The starting design is a helical minibinder of 76 residues, modelled against a DUF4440 domain-containing protein from Pseudomonadota. All structures and outcomes here are computed predictions, not laboratory measurements.

Target sequence: MTQQDKDAAVQPVNLSDVLEEVTKLCDLYEKALMENDLDTLDALFWESEQTLRYGVGENLYGIAEIREFRKGRSGGSPQREVIRRQITTFGRDCAVCDLEFQRPGAAVRGRQSQTWIRTASGWKVAAAHVSLMGNSH

Starting binder: SSFVEMAMEEMSPEGRQVIRYLRSGDPEKEARALQMLQNDDALQDEMVPVMLRILEYSDDEQAKKAIRRVLDQLFQ

This is the structural model for those sequences.
Amino acid sequence: MTQQDKDAAVQPVNLSDVLEEVTKLCDLYEKALMENDLDTLDALFWESEQTLRYGVGENLYGIAEIREFRKGRSGGSPQREVIRRQITTFGRDCAVCDLEFQRPGAAVRGRQSQTWIRTASGWKVAAAHVSLMGNSH
Amino acid sequence: SSFVEMAMEEMSPEGRQVIRYLRSGDPEKEARALQMLQNDDALQDEMVPVMLRILEYSDDEQAKKAIRRVLDQLFQ
């Protein structure tokens, strides 16, 4: 057994059917965001007190706070270009989507990490983190 | 606060209006500031760094709460 074998993930990584499935959901998230489809965005989050979202401005703990945040939205769709995306699946029921984004033509860059889990009603975001690059807070 | 007032001297007229709206405590004006930022890439580029500096250095808690909400809506 090589050192690389000892560090290999116990669960299979990036099974092709699982990766395809999660990629479609990550694409749906981006489409819903670009179209300001709040119902789809809300439905993609795990319905649990353990779900969390760390935003650029606020931390949201549990599905109730995340839903309240969605209800408070006004204005147009947040437009962004995905500069880089990496989706990694671990076994059949867990995945991470990491992306870097920028509004087209803008200087400010951001990144987002999402933890996806399979539930009885489909894949859901259990944790999300959005932050901005290059500036102190 | 004096930090916000000093920062306003260095920004565009549109940037000053965004800050006045965010300091107002009025949800309708906060929504107008968000629309201004969403509709003008150059204004957003100017103002996001300014808003982050206000969060770091200002004691104006009403403005900071409005800024946190606006930043979350800009970057979802």

The binder's third helix meets a glycine-rich target loop around Gly76, while its fourth lies along the target loop from Arg103 to Val108. Its fifth helix rests against target Val56, Gly57 and Glu58. The binder ends in Phe75, among nonpolar side chains, and Gln76, near target Arg70 and Arg73. Each variant is compared with the parent sequence, meaning the best design so far.

The first variant is Q35L/F75W. Binder Gln35 has no lasting contact with the target, whereas Phe75 nestles against target Val56, Phe101 and Leu132 and hydrogen-bonds through its backbone to Arg53. The pair ranks far worse, and the binder can no longer be placed reliably. Tryptophan may be too bulky for this pocket, though its effect cannot be separated from that of Q35L.

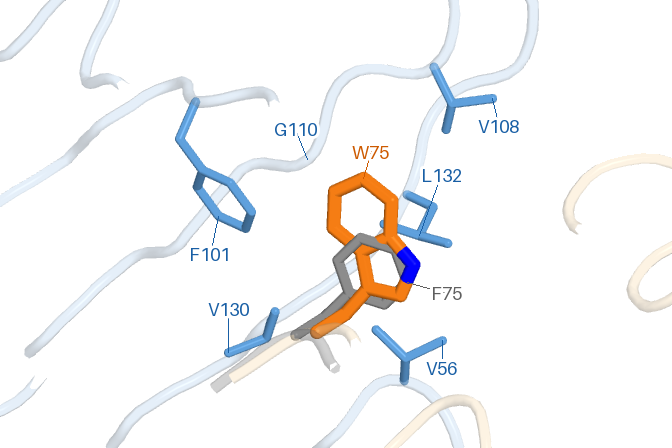
F75W is shown with the old side chain gray, the new one orange, and target residues including Val56, Phe101 and Leu132 blue. Here and below, any dashes link polar atoms that lie close in one sampled model; the text counts only contacts that most of the models share.

L52Y changes a fourth-helix leucine that only grazes target Leu132. The calculation disfavors it. No dependable binding geometry emerges, and so faint an original contact does not explain why.

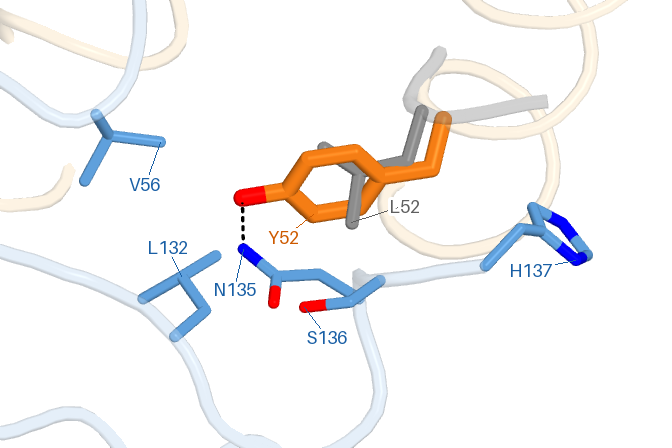
L52Y is shown with target Val56, Leu132, Asn135 and His137.

In D45P/L74F/F75E, the pocket phenylalanine changes along with binder Leu74, which brushes target Pro78, and binder Asp45, which lies against target Ala106 and Ala107 and hydrogen-bonds to the latter's backbone. This variant ranks worse, with its placement uncertain. Proline can distort a helix and burying a charge is costly, so either could contribute.

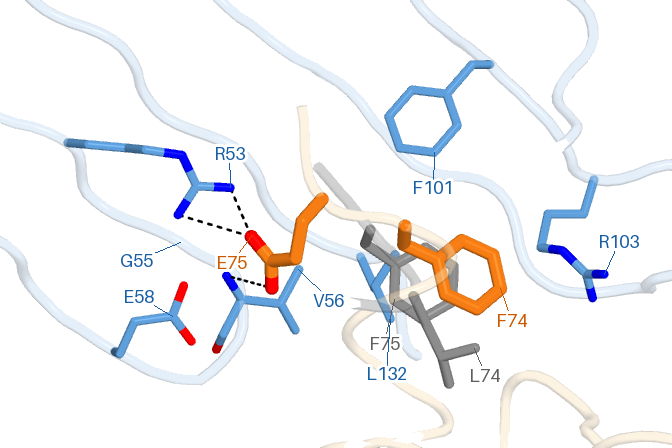
L74F/F75E appears with target Arg53, Val56, Phe101 and Leu132.

R68Q/D72A/F75L combines another replacement of Phe75 with mutations in the fifth helix. There, Arg68 leans on target Gly57 and Glu58, and binder Asp72 hydrogen-bonds to the target backbone from Val56 to Glu58. The combination is expected to hurt greatly, and it yields no trustworthy complex. Alanine cannot supply the aspartate's hydrogen bonds, and leucine may underfill the pocket.

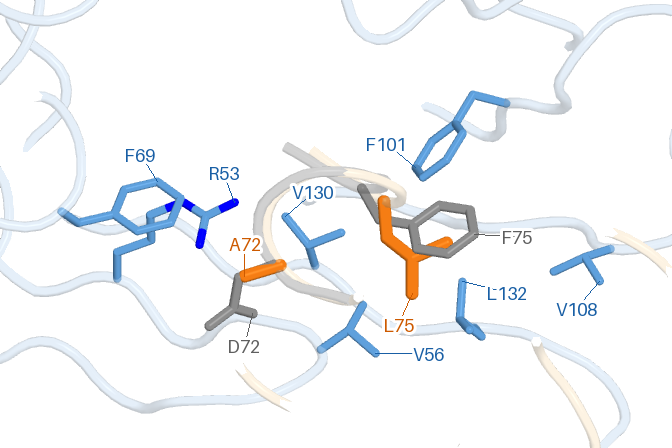
D72A/F75L is laid onto the parent's pose beside target Arg53, Val56, Phe69 and Phe101.

D45P/R68H/F75I alters the binder's contacts with target Ala107, Glu58 and the nonpolar pocket, respectively. It ranks far worse. With no reliable arrangement to inspect, helix distortion and loss of the aromatic ring are only possible explanations.

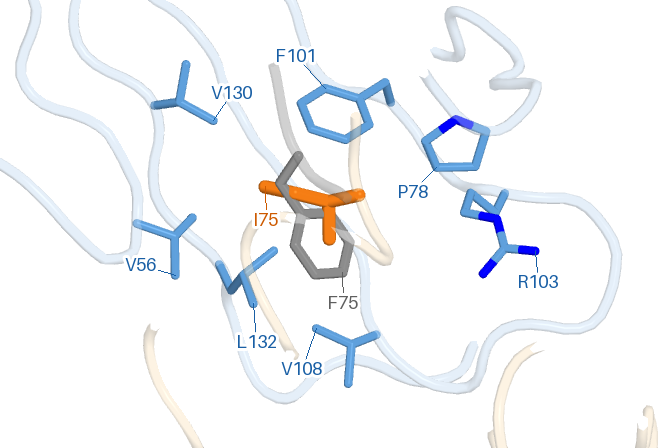
F75I is drawn among target Val56, Phe101, Val108 and Leu132.

A31E/Q38R/Q73H changes binder Ala31, which skims target Ser74; binder Gln38, which hydrogen-bonds to target Gly76 and Arg103; and binder Gln73, which touches target Arg73. The ranking is essentially unchanged, so the parent sequence stays. The new Glu31 forms a salt bridge with target Arg73 and a hydrogen bond with Ser74, and binder His73 engages target Phe69 and Arg73. Binder Arg38, however, makes only glancing contacts, so gains and losses may cancel.

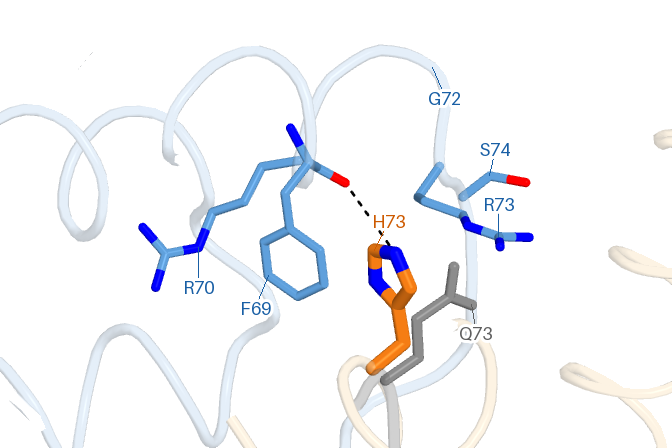
Q73H is shown beside target Phe69, Arg70, Arg73 and Ser74.

D45F/V48I enlarges neighboring side chains on the fourth helix, where Asp45 holds the backbone of target Ala107 and binder Val48 touches target Val108. The calculation strongly disfavors the pair and finds no convincing placement. Crowding or the loss of a hydrogen-bond acceptor could be responsible.

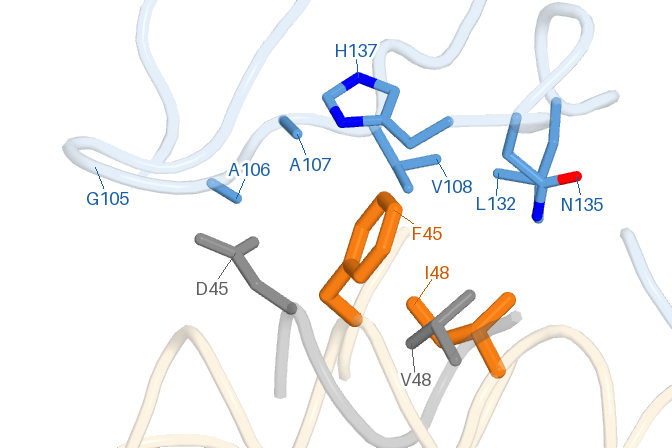
D45F/V48I appears with target Ala106, Ala107, Val108 and Leu132.

D45P alone replaces the same aspartate beside target Ala106 and Ala107. It ranks worse, again leaving the binding geometry unresolved. Here the effect belongs to one mutation: proline has neither a carboxylate for the target backbone nor an amide hydrogen for its own helix, and both losses plausibly matter.

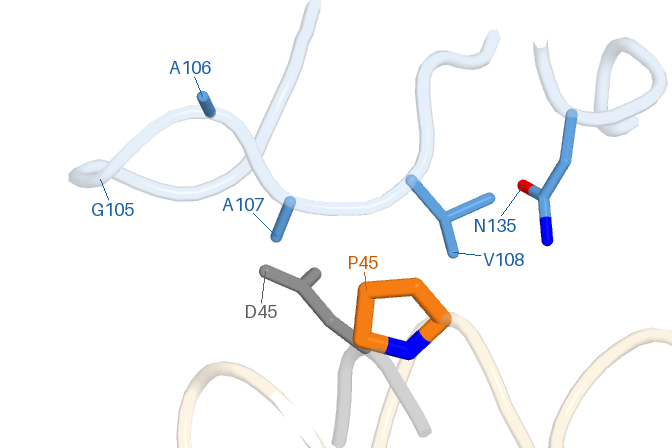
D45P is shown by the target loop from Gly105 to Val108.

F75M changes only the side chain lying against target Val56, Phe101 and Leu132. This is expected to hurt severely, and the binder finds no well-defined position. Since methionine is also nonpolar, the pocket probably needs the shape and rigidity of the phenyl ring as well as its hydrophobicity.

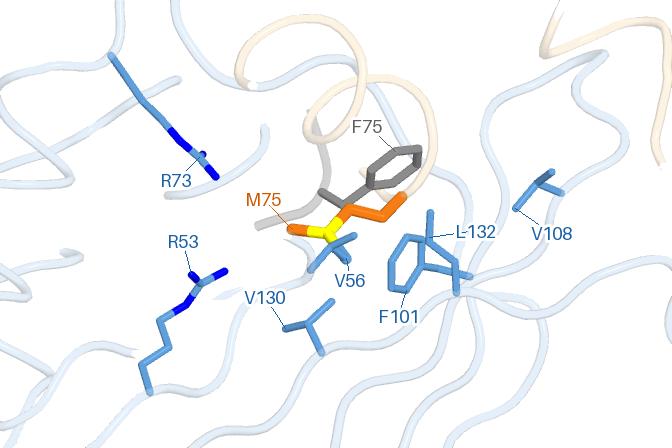
F75M is drawn with target Val56, Phe101, Val130 and Leu132.

L34K/D41P/F75L replaces Phe75 together with binder Leu34, which lightly meets target Ser74, and binder Asp41, which forms a salt bridge with target Arg103. The variant ranks far worse and gives no credible pose. Losing the ring could be enough, judging from F75M, but the other mutations may add to the cost.

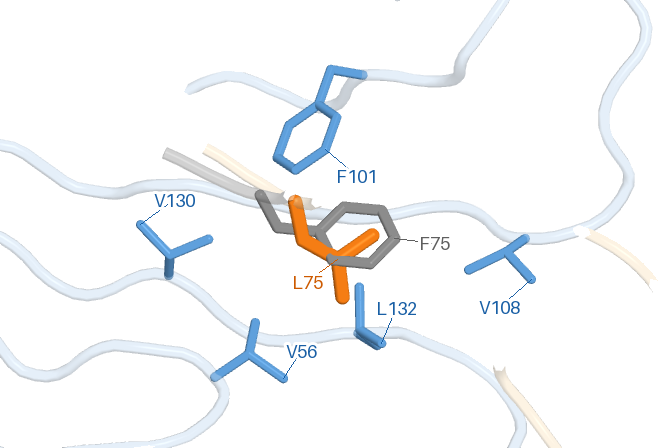
F75L is superimposed on the parent's pose among target Val56, Phe101 and Leu132.

Q35K/Q38L changes the third helix, where Gln35 has no regular partner and Gln38 hydrogen-bonds to the backbone of target Gly76. The modelled interface improves, and this becomes the parent sequence. Binder Lys35 now reaches target Gly75, while binder Leu38 covers target Gly75, Gly76 and Pro78. Glycines leave their backbone accessible, so broader packing may repay the lost hydrogen bond, although neither mutation can be credited alone.

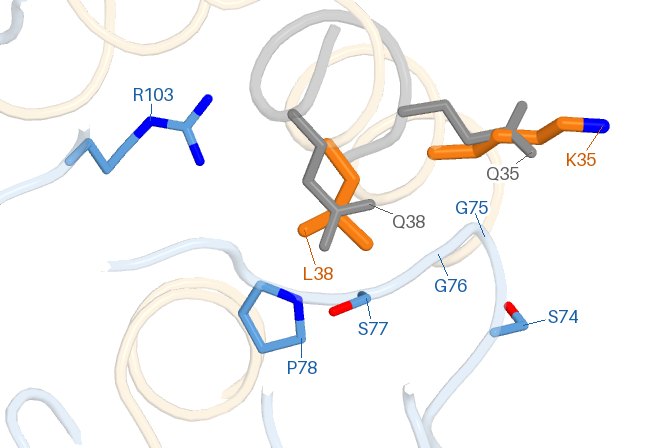
Q35K/Q38L appears with target Gly75, Gly76, Pro78 and Arg103.

Q76E puts a charge on the binder's terminal side chain. In this parent, Gln76 touches target Leu33 and Phe69 and hydrogen-bonds to Arg73. The mutation is favored by the calculation and is kept. Glu76 retains that nonpolar packing and forms salt bridges with target Arg70 and Arg73. Glutamate is nearly the same shape as glutamine, so complementary charge is the likely benefit.

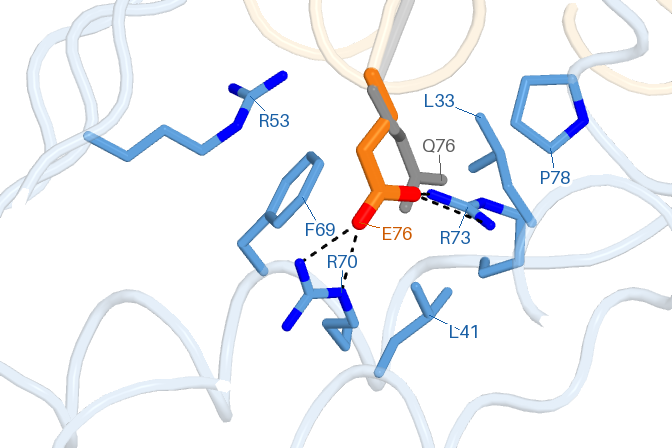
Q76E is shown with target Leu33, Phe69, Arg70 and Arg73.

Q44L replaces a fourth-helix glutamine that rests on target Arg103. It ranks better and joins the parent sequence. Leu44 touches both Arg103 and Val108 of the target, although binder Val48 loses its contact with the latter. Leucine probably suits the nonpolar surface formed by the valine and the arginine's hydrocarbon stem.

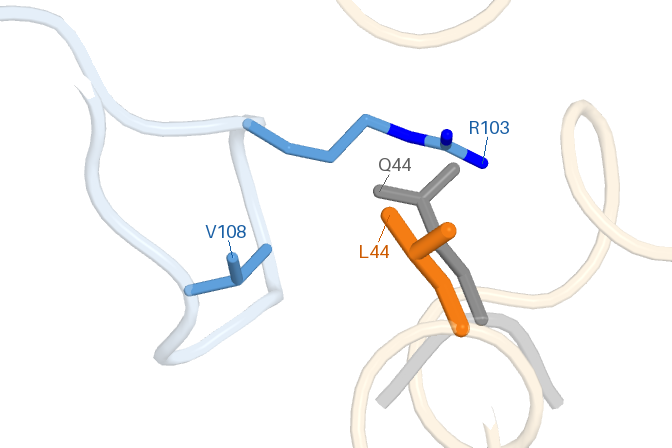
Q44L is drawn beside target Arg103 and Val108.

In K35Q/D45V/L71I, the outgoing lysine touches target Gly75, the aspartate hydrogen-bonds to the backbone of target Ala107 and Val108, and the leucine meets target Val56. The modelled interface deteriorates. Binder Ile71 preserves its contact, but Gln35 lets go of the target and Val45 merely rests on target Ala107. The missing hydrogen bonds are a plausible cause, consistent with the other replacements of Asp45.

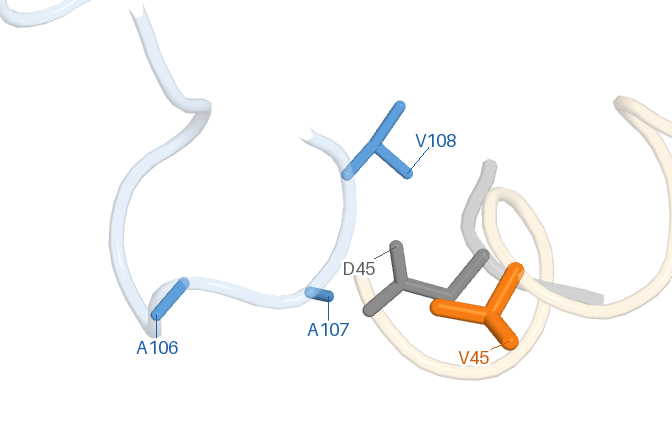
D45V appears beside target Ala106, Ala107 and Val108.

D41L/F75Y removes the aspartate paired with target Arg103 and adds a hydroxyl to the ring that now contacts target Val56, Phe101, Val108 and Leu132. It ranks far worse. Binder Leu41 scarcely reaches the target, and Tyr75 gives up target Val56 and Val108 while picking up Arg103. The hydroxyl may be poorly accommodated in the pocket, though the lost salt bridge complicates that reading.

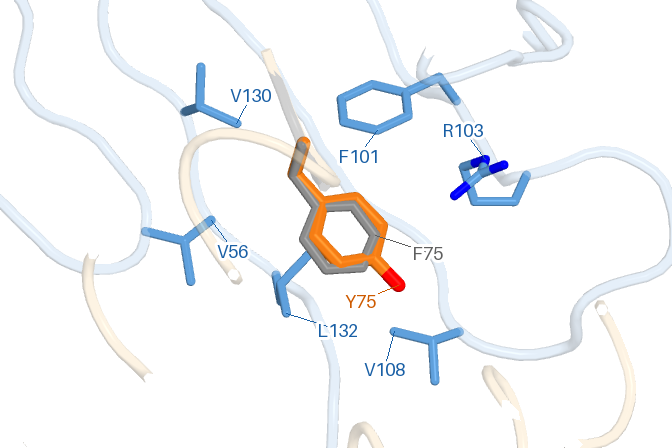
F75Y is shown among target Val56, Phe101, Arg103 and Leu132.

A31T/L38E/D41G changes the alanine near target Ser74, the leucine covering target Gly75, Gly76 and Pro78, and the aspartate paired with target Arg103. Together they are expected to help, and all three are carried forward. Binder Thr31 hydrogen-bonds to target Ser74, binder Glu38 to the backbone of target Gly76, and binder Leu34 settles against target Gly75. These gains may outweigh the loss of the salt bridge, since Gly41 leaves the binder with little contact at that position.

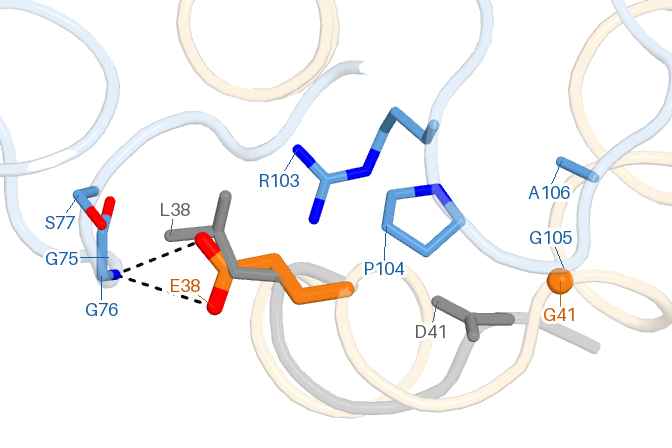
L38E/D41G is drawn with target Gly75, Gly76, Arg103 and Gly105.

V50P/D72G/E76P replaces binder Val50, which has no persistent target contact, along with the aspartate holding the backbone of target Val56 to Glu58 and the glutamate paired with target Arg73. The calculation disfavors this variant. Binder Gly72 loses those hydrogen bonds, and Pro76 still touches target Leu33 and Pro78 but offers no salt bridge. These losses probably matter, and binder Pro50 may also strain its helix.

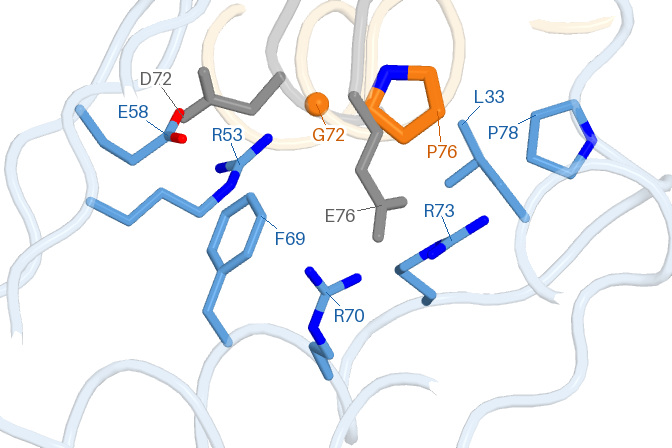
D72G/E76P appears with target Leu33, Glu58, Phe69, Arg73 and Pro78.

The best design overall carries A31T/Q35K/Q38E/D41G/Q44L/Q76E relative to the start. It ranks far better than the starting design, and its interface is predicted with confidence.

Final binder: SSFVEMAMEEMSPEGRQVIRYLRSGDPEKETRALKMLENDGALLDEMVPVMLRILEYSDDEQAKKAIRRVLDQLFE

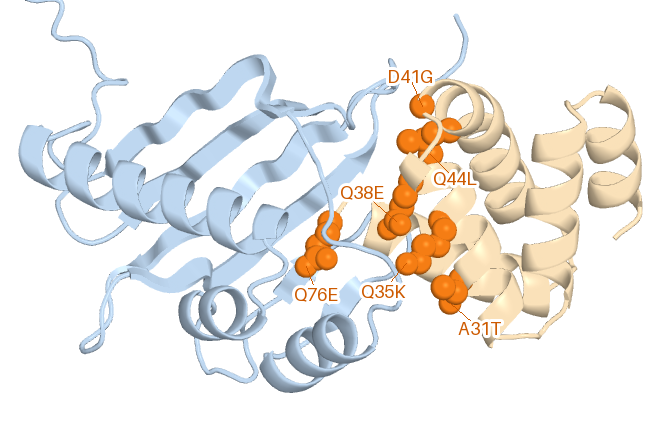
The final complex shows the target in pale blue and the binder in pale orange, with side chains that differ from the start as orange spheres.

Against this target, the predictions favor phenylalanine at binder position 75, set against target Phe101, Val108 and Leu132. Every variant replacing it ranks lower, although only methionine is tested alone. They also favor leucine at binder position 44, against target Arg103 and Val108, and glutamate at binder position 76, near target Arg73. Each of these is supported by a single mutation.

The target's loops appear to want hydrogen-bond partners: binder Asp45 for the backbone of target Ala107 and Val108, binder Asp72 for that of target Val56 to Glu58 despite the nearby negative charge, and binder Thr31 and Glu38 for target Ser74 and Gly76. Except for Asp45, this evidence comes from combined mutations. Binder positions 38 and 41 seem more adaptable, as leucine at 38 also appears in a favored variant and the salt bridge at 41 can be given up.

The predictions argue against tyrosine at binder position 52, proline within the fourth helix, removing the acidic side chains at 45, 72 and 76, and changing the shape or polarity of the ring at 75.